The binder covers a surface of a PEBP-like protein from Extremaceae that is built mostly from loops, with exposed phenylalanines, prolines and leucines alongside a few positively charged side chains.

Target sequence: MATVEAALAFVQTSSTPKLTVSFDGKVVGNGEHIPKAETHVAPTVSLTSPGSDTYLALCVDLDAPFISFPFLSPILHWLQPGLRAGATSSSESGATELTASDTPYVFDYRGAGPPPGAAPHRYVFLLYRQPEGFEGKVFGQPDEGQKVGLMKRVRYDFGGLVARAGLGEPVAGSWVVSN

Starting design, a three-helix minibinder of 77 residues: QSLKELKRLVKKFYNIIIRFEETIMENRGEIDEKTEEEIEKEFAKELKKVMKELRKFAEKGKGEEIKKELEKLAKEQ

Modelled complex:
């Protein structure tokens, strides 16, 4: 989809507002490599001056199963509405952590999983301002506690999500490579 | 005949993925590192063979049919 390709161009442009992505305290991004074993737990995400807005984060793998033949991509690894700065959150280094509190995921976070021997895959993280009236159930939110299976994530209609939800352009993003 | 071959390859691909998830994910931490690495190497070899054949179908515009077959197999669980 042209929207996925535009998202990649967005995160690779040097003037793009950066989404701070941290795995277990380690900040990564800007095309840096992170071993897949270090990505098994959902990252924390932070944004400079988030105000009182509500945000939606997502993550896609562009190179599954192999960069030379990415037939399964985009694979949706995460879709999390309800991200906000806390009422008493303080900024460190200019970025404020966003948390979903009690807002359930639409797609639970699934860590990087390139097949053994694969070249690193590109993982793109995007942050959108969440539209008023967003409803996770319309976009496949599972029953409480259920995880979303791999087959619902492969060849995900990212452009359709963006259009149907009215997400517009992302406000920030980042990318990493992992294997 | 061509559709039959596509379905066979998609089923083989699906079974490889499921077997890897069951073997590695359910036993991570209980298998020594050397054994786990050898299992991952064999999985990668099987996967590359099937993907080479599936690529031929995708290059002929059959990607939607591959996705439909994967979704069908996932529902049968």
């Amino acid at each position: 989809m042209a929207t996925v390709e535009a998202a990649l161009a967005f995160v690779q442009t040097s003037s793009t507002p950066k989404l701070t992505v941290s795995f277990d305290g380690k900040v990564v991004g800007n095309g840096e490599h992170i071993p897949k074993a270090e990505t098994h737990v959902a990252p924390t995400v932070s944004l400079t001056s988030p105000g009182s807005d509500t945000y939606l984060a997502l993550c896609v793998d562009l190179d599954a199963p192999f960069i030379s033949f990415p037939f399964l991509s985009p694979i949706l690894h995460w879709l999390q509405p309800g991200l906000r700065a806390g009422a008493t959150s303080s900024s460190e280094s200019g970025a404020t952590e966003l948390t979903a509190s009690d807002t359930p995921y639409v797609f639970d976070y699934r860590g990087a999983g390139p097949p053994p021997g694969a070249a690193p895959h590109r993982y793109v993280f995007l942050l959108y301002r969440q539209p008023e009236g967003f409803e996770g159930k319309v976009f496949g939110q599972p029953d409480e506690g259920q995880k979303v299976g791999l087959m619902k994530r492969v060849r995900y209609d990212f452009g359709g999500l963006v259009a149907r939800a009215g997400l517009g352009e992302p406000v920030a993003g980042s990318w990493v490579v992992s294997n | 005949q061509s559709l039959k071959e596509l379905k066979r390859l998609v089923k083989k691909f699906y079974n490889i993925i499921i077997r890897f998830e069951e073997t590695i994910m359910e036993n991570r931490g209980e298998i020594d590192e050397k054994t786990e690495e050898e299992i991952e190497k064999e999985f990668a070899k099987e996967l590359k063979k099937v993907m080479k054949e599936l690529r031929k179908f995708a290059e002929k515009g059959k990607g939607e049919e591959i996705k439909k077959e994967l979704e069908k197999l996932a529902k049968e669980q």

On the target, one loop presents P65, F66, F69, F71 and L72, another runs from R110 to G117, and a further patch holds L150, M151, V154 and R155. All structures and binding effects here are inferred by computation, not observed. Each mutant is made from the best design so far, called the parent, and compared with it.

## Mutant 1: E21D+L70I

The starting design has no reliably modelled placement on the target, so its E21 (helix 1) and L70 (helix 3) have no assignable partners. True or false: E21D+L70I would boost predicted affinity.

Prediction: True, by a large margin, and this mutant becomes the parent. D21 forms a salt bridge with target R110 and touches L150, while I70 rests against target F71, L72 and R155. Isoleucine's shape may suit that largely hydrophobic patch, but this comparison cannot separate the two replacements.

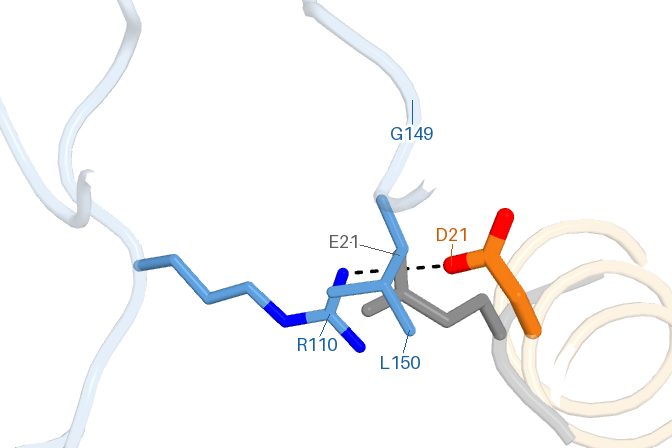
E21D near target R110, G149 and L150, with the old binder overlaid on the new pose (old side chain gray, new orange, target residues blue). Here and below, any dashes link polar atoms that lie close in one sampled model; some don't hold up in repeat predictions, and the text doesn't count them.

## Mutant 2: I17L+E40K

Binder I17, on helix 1, touches target L72 and M151. E40, on helix 2, pairs with target K36 and lies against P116. Is I17L+E40K expected to bind worse than the parent?

Prediction: Yes, it is worse. L17 keeps its partners and adds target L150, but K40 makes no lasting contact, and binder F13 trades target P65 and F69 for F71. Either the charge reversal or the rearranged packing could be responsible.

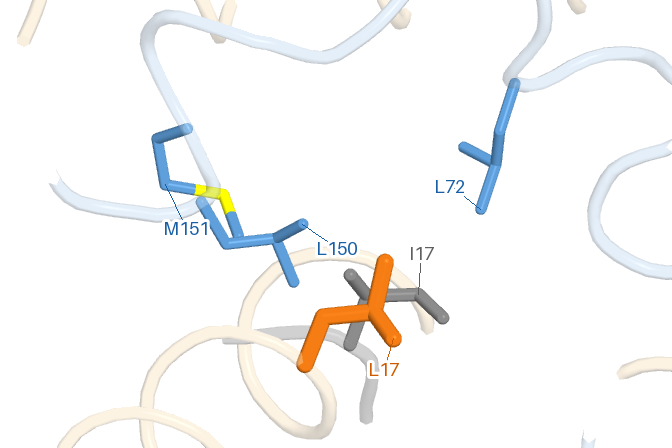
I17L beside target L72, L150 and M151.

## Mutant 3: E40V+K67L

Binder E40 contacts target K36 and P116, while K67, on helix 3, lies against target F71 and the like-charged R155. What does E40V+K67L do to predicted affinity?

Prediction: It lowers it sharply. The binder can no longer be placed with confidence, so there are no new contacts to explain why exchanging these charges for hydrophobic groups fares so poorly.

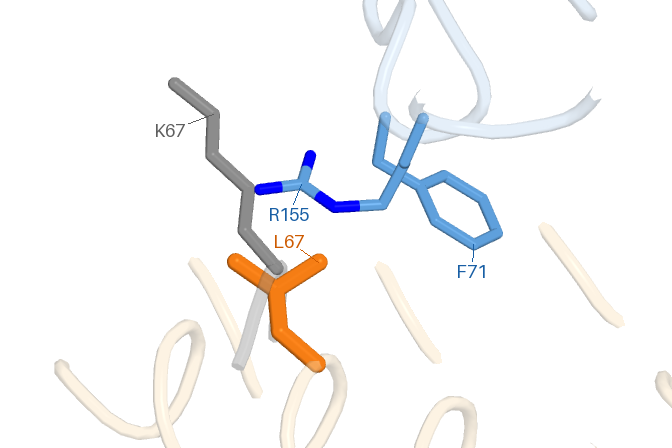
K67L with target F71 and R155.

## Mutant 4: A44Q+K67L

Binder A44, on helix 2, just grazes target P115 and P116, and K67 meets target F71 and R155. True or false: A44Q+K67L would strengthen modelled binding.

Prediction: False; affinity falls a long way. Q44 touches target P116 and L67 keeps lysine's partners, but the binder shifts, losing contacts from its F13, K41 and L47. Glutamine may be too large beside the prolines, although K67L could also be at fault.

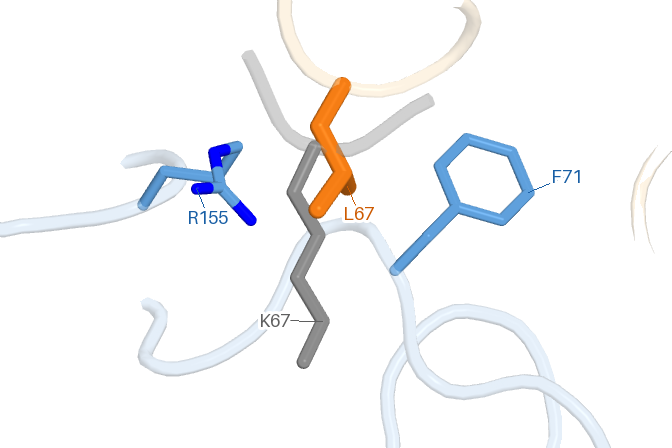
K67L alongside target F71 and R155.

## Mutant 5: A74I

Binder A74, on helix 3, only brushes target M151 and V154. Is A74I predicted to bind worse than the parent?

Prediction: Yes, it is worse. I74 settles against target V154, and binder K67's charge moves away from target R155. Both look helpful, so the contacts leave this result unexplained.

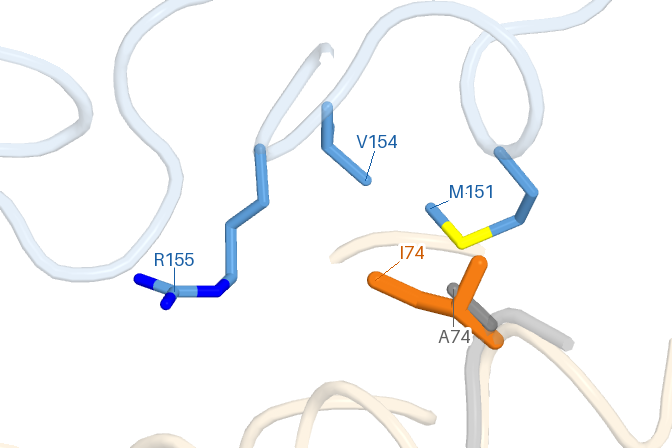
A74I near target M151, V154 and R155.

## Mutant 6: K48R+K67E+A74I

Binder K48, on helix 2, rests on target F66. K67 meets target F71 and R155, and A74 skims target M151 and V154. What does K48R+K67E+A74I do to computed affinity?

Prediction: Nothing meaningful; affinity holds steady and the parent stays. R48 adds a hydrogen bond to the backbone of target P116, E67 forms a salt bridge with target R155, and I74 touches target V154 and R155. Since A74I alone is unfavorable, the new polar contacts may offset its cost.

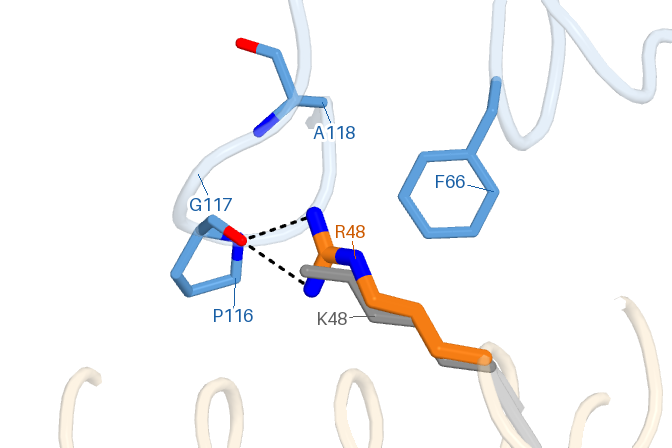
K48R with target F66, P116, G117 and A118.

## Mutant 7: I18K+I24R+E71D

On binder helix 1, I18 touches target M151 and I24 has no regular partner. Binder E71, on helix 3, forms a salt bridge with target R155. True or false: I18K+I24R+E71D would raise predicted affinity.

Prediction: True, affinity goes up, and all three replacements pass into the parent. K18 and D71 preserve the old contacts, while R24 hydrogen-bonds to the backbone of target G113. That bond may help, as may removing exposed hydrophobic surface, but neither is tested alone. The gain comes even though R24 nears the like-charged target K36 and binder E40 loses its salt bridge there.

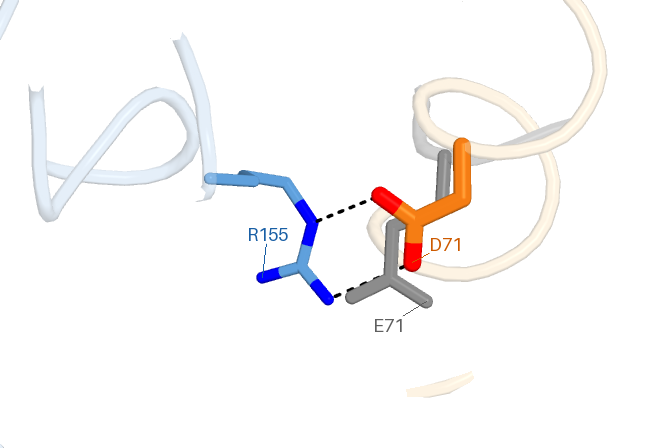
E71D beside target R155.

## Mutant 8: K41M+L54A

On binder helix 2, K41 leans on target P116 and L54 on target F69. Is K41M+L54A expected to bind worse than the parent?

Prediction: Yes, far worse. Both new residues keep those partners, but binder F13 leaves target F69 and binder A58 leaves target F71. Alanine covers much less of an aromatic ring than leucine does, a plausible cause, though K41M may contribute.

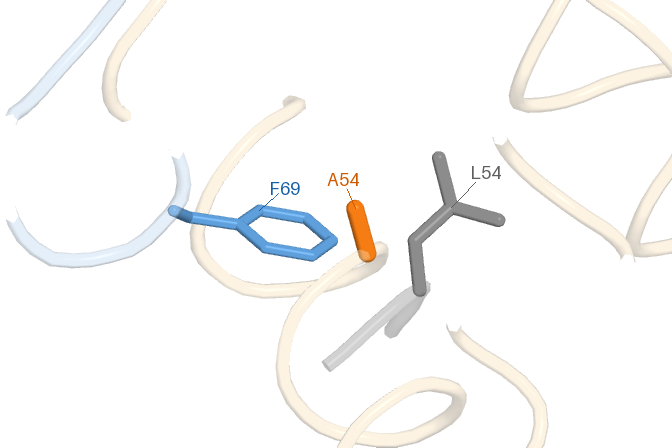
L54A next to target F69.

## Mutant 9: I17T+R24Y+K67L

Binder I17 touches target L72 and M151, R24 bonds to target G113, and K67 meets target F71 and R155. What does I17T+R24Y+K67L do to modelled affinity?

Prediction: It lowers it greatly. The smaller, polar T17 touches only target L150, Y24 finds no stable partner, and L67 keeps lysine's neighbors. Lost hydrophobic packing and the lost backbone bond may both matter, and K67L again accompanies a steep drop.

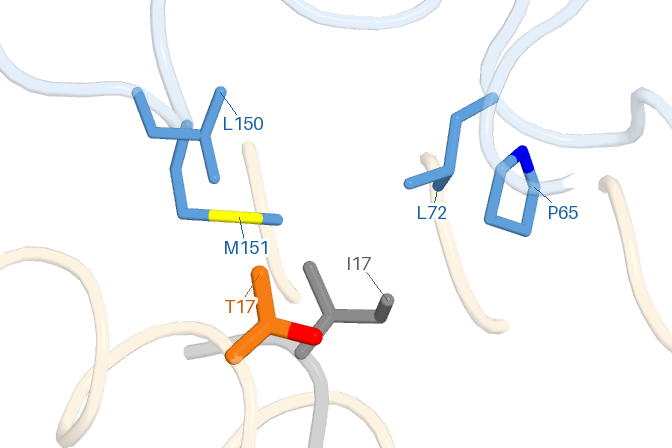
I17T among target P65, L72, L150 and M151.

## Mutant 10: D21E

Binder D21 pairs with target R110 and touches L150. True or false: D21E, which restores the starting residue, would boost predicted affinity.

Prediction: False; affinity stays level, and the parent keeps D21. E21 retains both contacts and adds a hydrogen bond to the backbone of target L150. Either acid seems to serve, which suggests that L70I supplies most of the first mutant's gain.

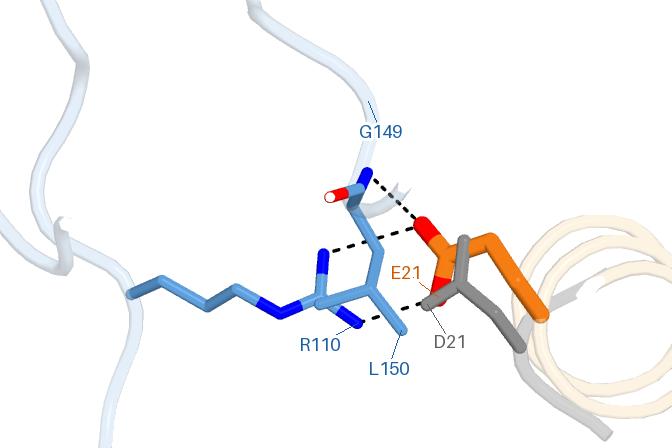
D21E near target R110, G149 and L150.

## Mutant 11: K18F+E37Q+G63M

Binder K18 touches target M151, E37 on helix 2 has no lasting contact, and G63 on helix 3 grazes target F71. Is K18F+E37Q+G63M predicted to bind worse than the parent?

Prediction: Yes, it is worse. F18 stays on target M151, Q37 remains unengaged, and M63 reaches target F69 and F71. Binder F13 meanwhile exchanges target P65 and F69 for F71, so the added bulk may disturb existing packing, though no replacement is isolated.

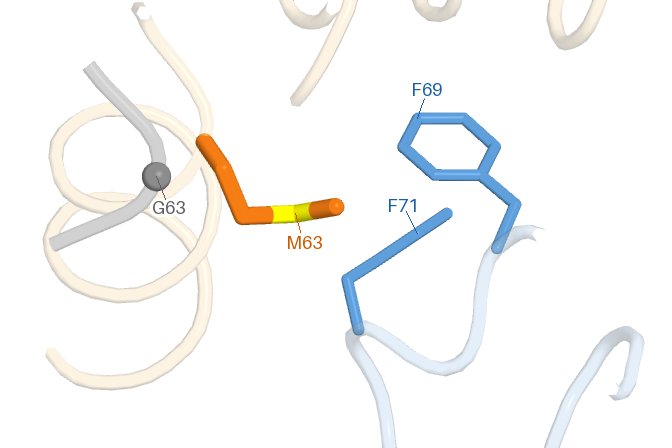
G63M beside target F69 and F71.

## Mutant 12: F13M+E37P

Binder F13, on helix 1, nestles among target P65, F69 and L72, whereas E37 has no regular partner. What does F13M+E37P do to computed affinity?

Prediction: It lowers it. M13 retains only target L72, and P37 gains no contact. Methionine may fill this space less well than a broad ring, and proline, lacking a backbone NH, may also disturb helix 2.

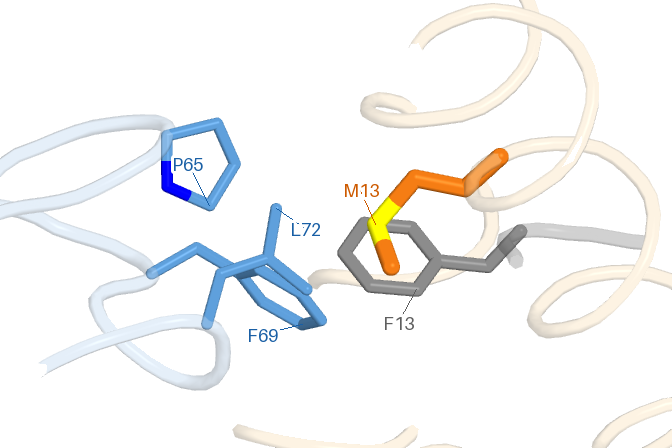
F13M with target P65, F69 and L72.

## Mutant 13: Y14L+L54Q

Binder Y14, on helix 1, lies against target M151, and L54 against target F69. True or false: Y14L+L54Q would strengthen predicted binding.

Prediction: False; affinity drops steeply. The binder docks differently, with L14 on target R155 and Q54 still on target F69. Losing tyrosine's ring, placing a polar amide against phenylalanine, or both may undermine the parent's arrangement.

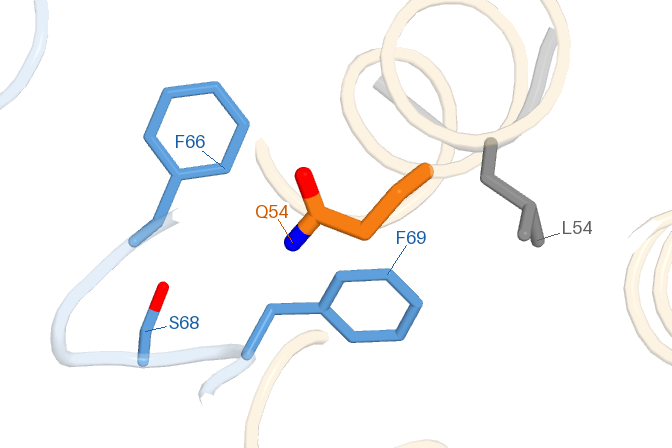
L54Q near target F66, S68 and F69, with the old binder overlaid on the new pose.

## Mutant 14: M51V

Binder M51, on helix 2, contacts target F66 and F69. Is M51V expected to bind worse than the parent?

Prediction: No, it is better, and it becomes the parent. V51 keeps both aromatic partners, while binder R55 gives up a hydrogen bond to target S68 and settles against F69. The compact, less flexible valine may let the helix fit more neatly against this loop.

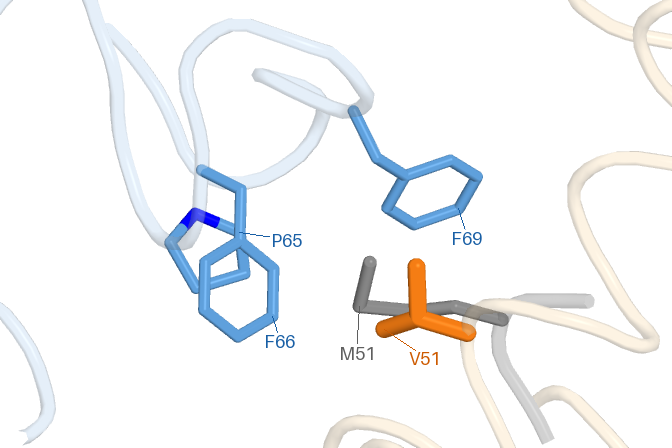
M51V beside target P65, F66 and F69.

## Mutant 15: L47K

Binder L47, on helix 2, sits against target P65 and F66. What does L47K do to predicted affinity?

Prediction: It lowers it severely. K47 makes no sustained contact, and the binder adopts a different pose. Burying a charge against these nonpolar rings is probably too costly.

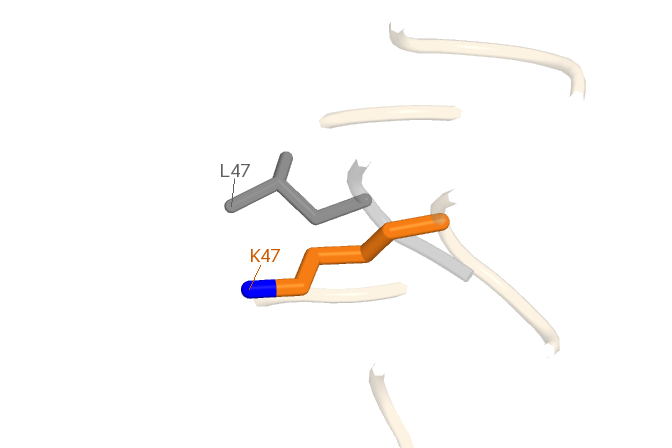
L47K, with the old binder overlaid on the new pose and no target residue near enough to draw.

## What this target wants from a binder

The best design is mutant 14, which carries I18K+E21D+I24R+M51V+L70I+E71D. Its interface is confidently modelled, and it is predicted to bind far better than the start.

Final sequence: QSLKELKRLVKKFYNIIKRFDETRMENRGEIDEKTEEEIEKEFAKELKKVVKELRKFAEKGKGEEIKKEIDKLAKEQ

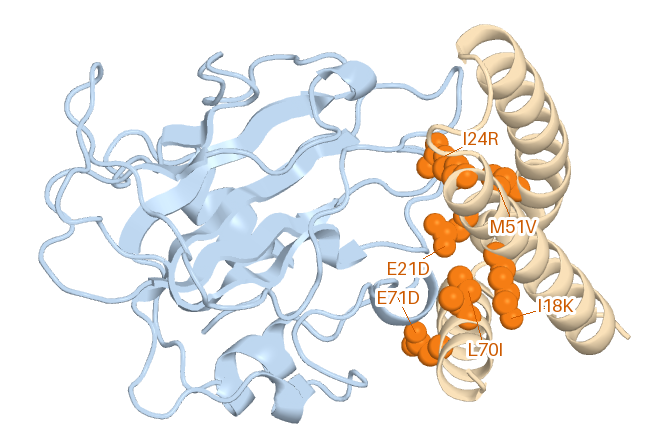
The final complex, with the target pale blue, the binder pale orange and side chains that differ from the start as orange spheres.

The predictions favor a closely fitted hydrophobic face over the target loop from P65 to L72. On the binder, that means an aromatic F13, aliphatic I17, L47, L54 and I70, and a compact V51, with Y14 covering target M151 nearby. The evidence is most direct at positions 47 and 51, each changed alone.

Around this face, the favored design places an acid at binder position 21 (either length serves) for target R110, another at 71 for target R155, and an arginine at 24 that reaches the backbone of target G113.

The predictions disfavor lysine at binder position 47 and isoleucine alone at 74. Less certainly, because they are tried only in combination, they argue against small or polar residues at 17 and 54, extra bulk at 44 and 63, leucine at 67, and replacing E40 with lysine or valine. An added contact does not by itself improve predicted binding, so check that the existing hydrophobic packing survives it.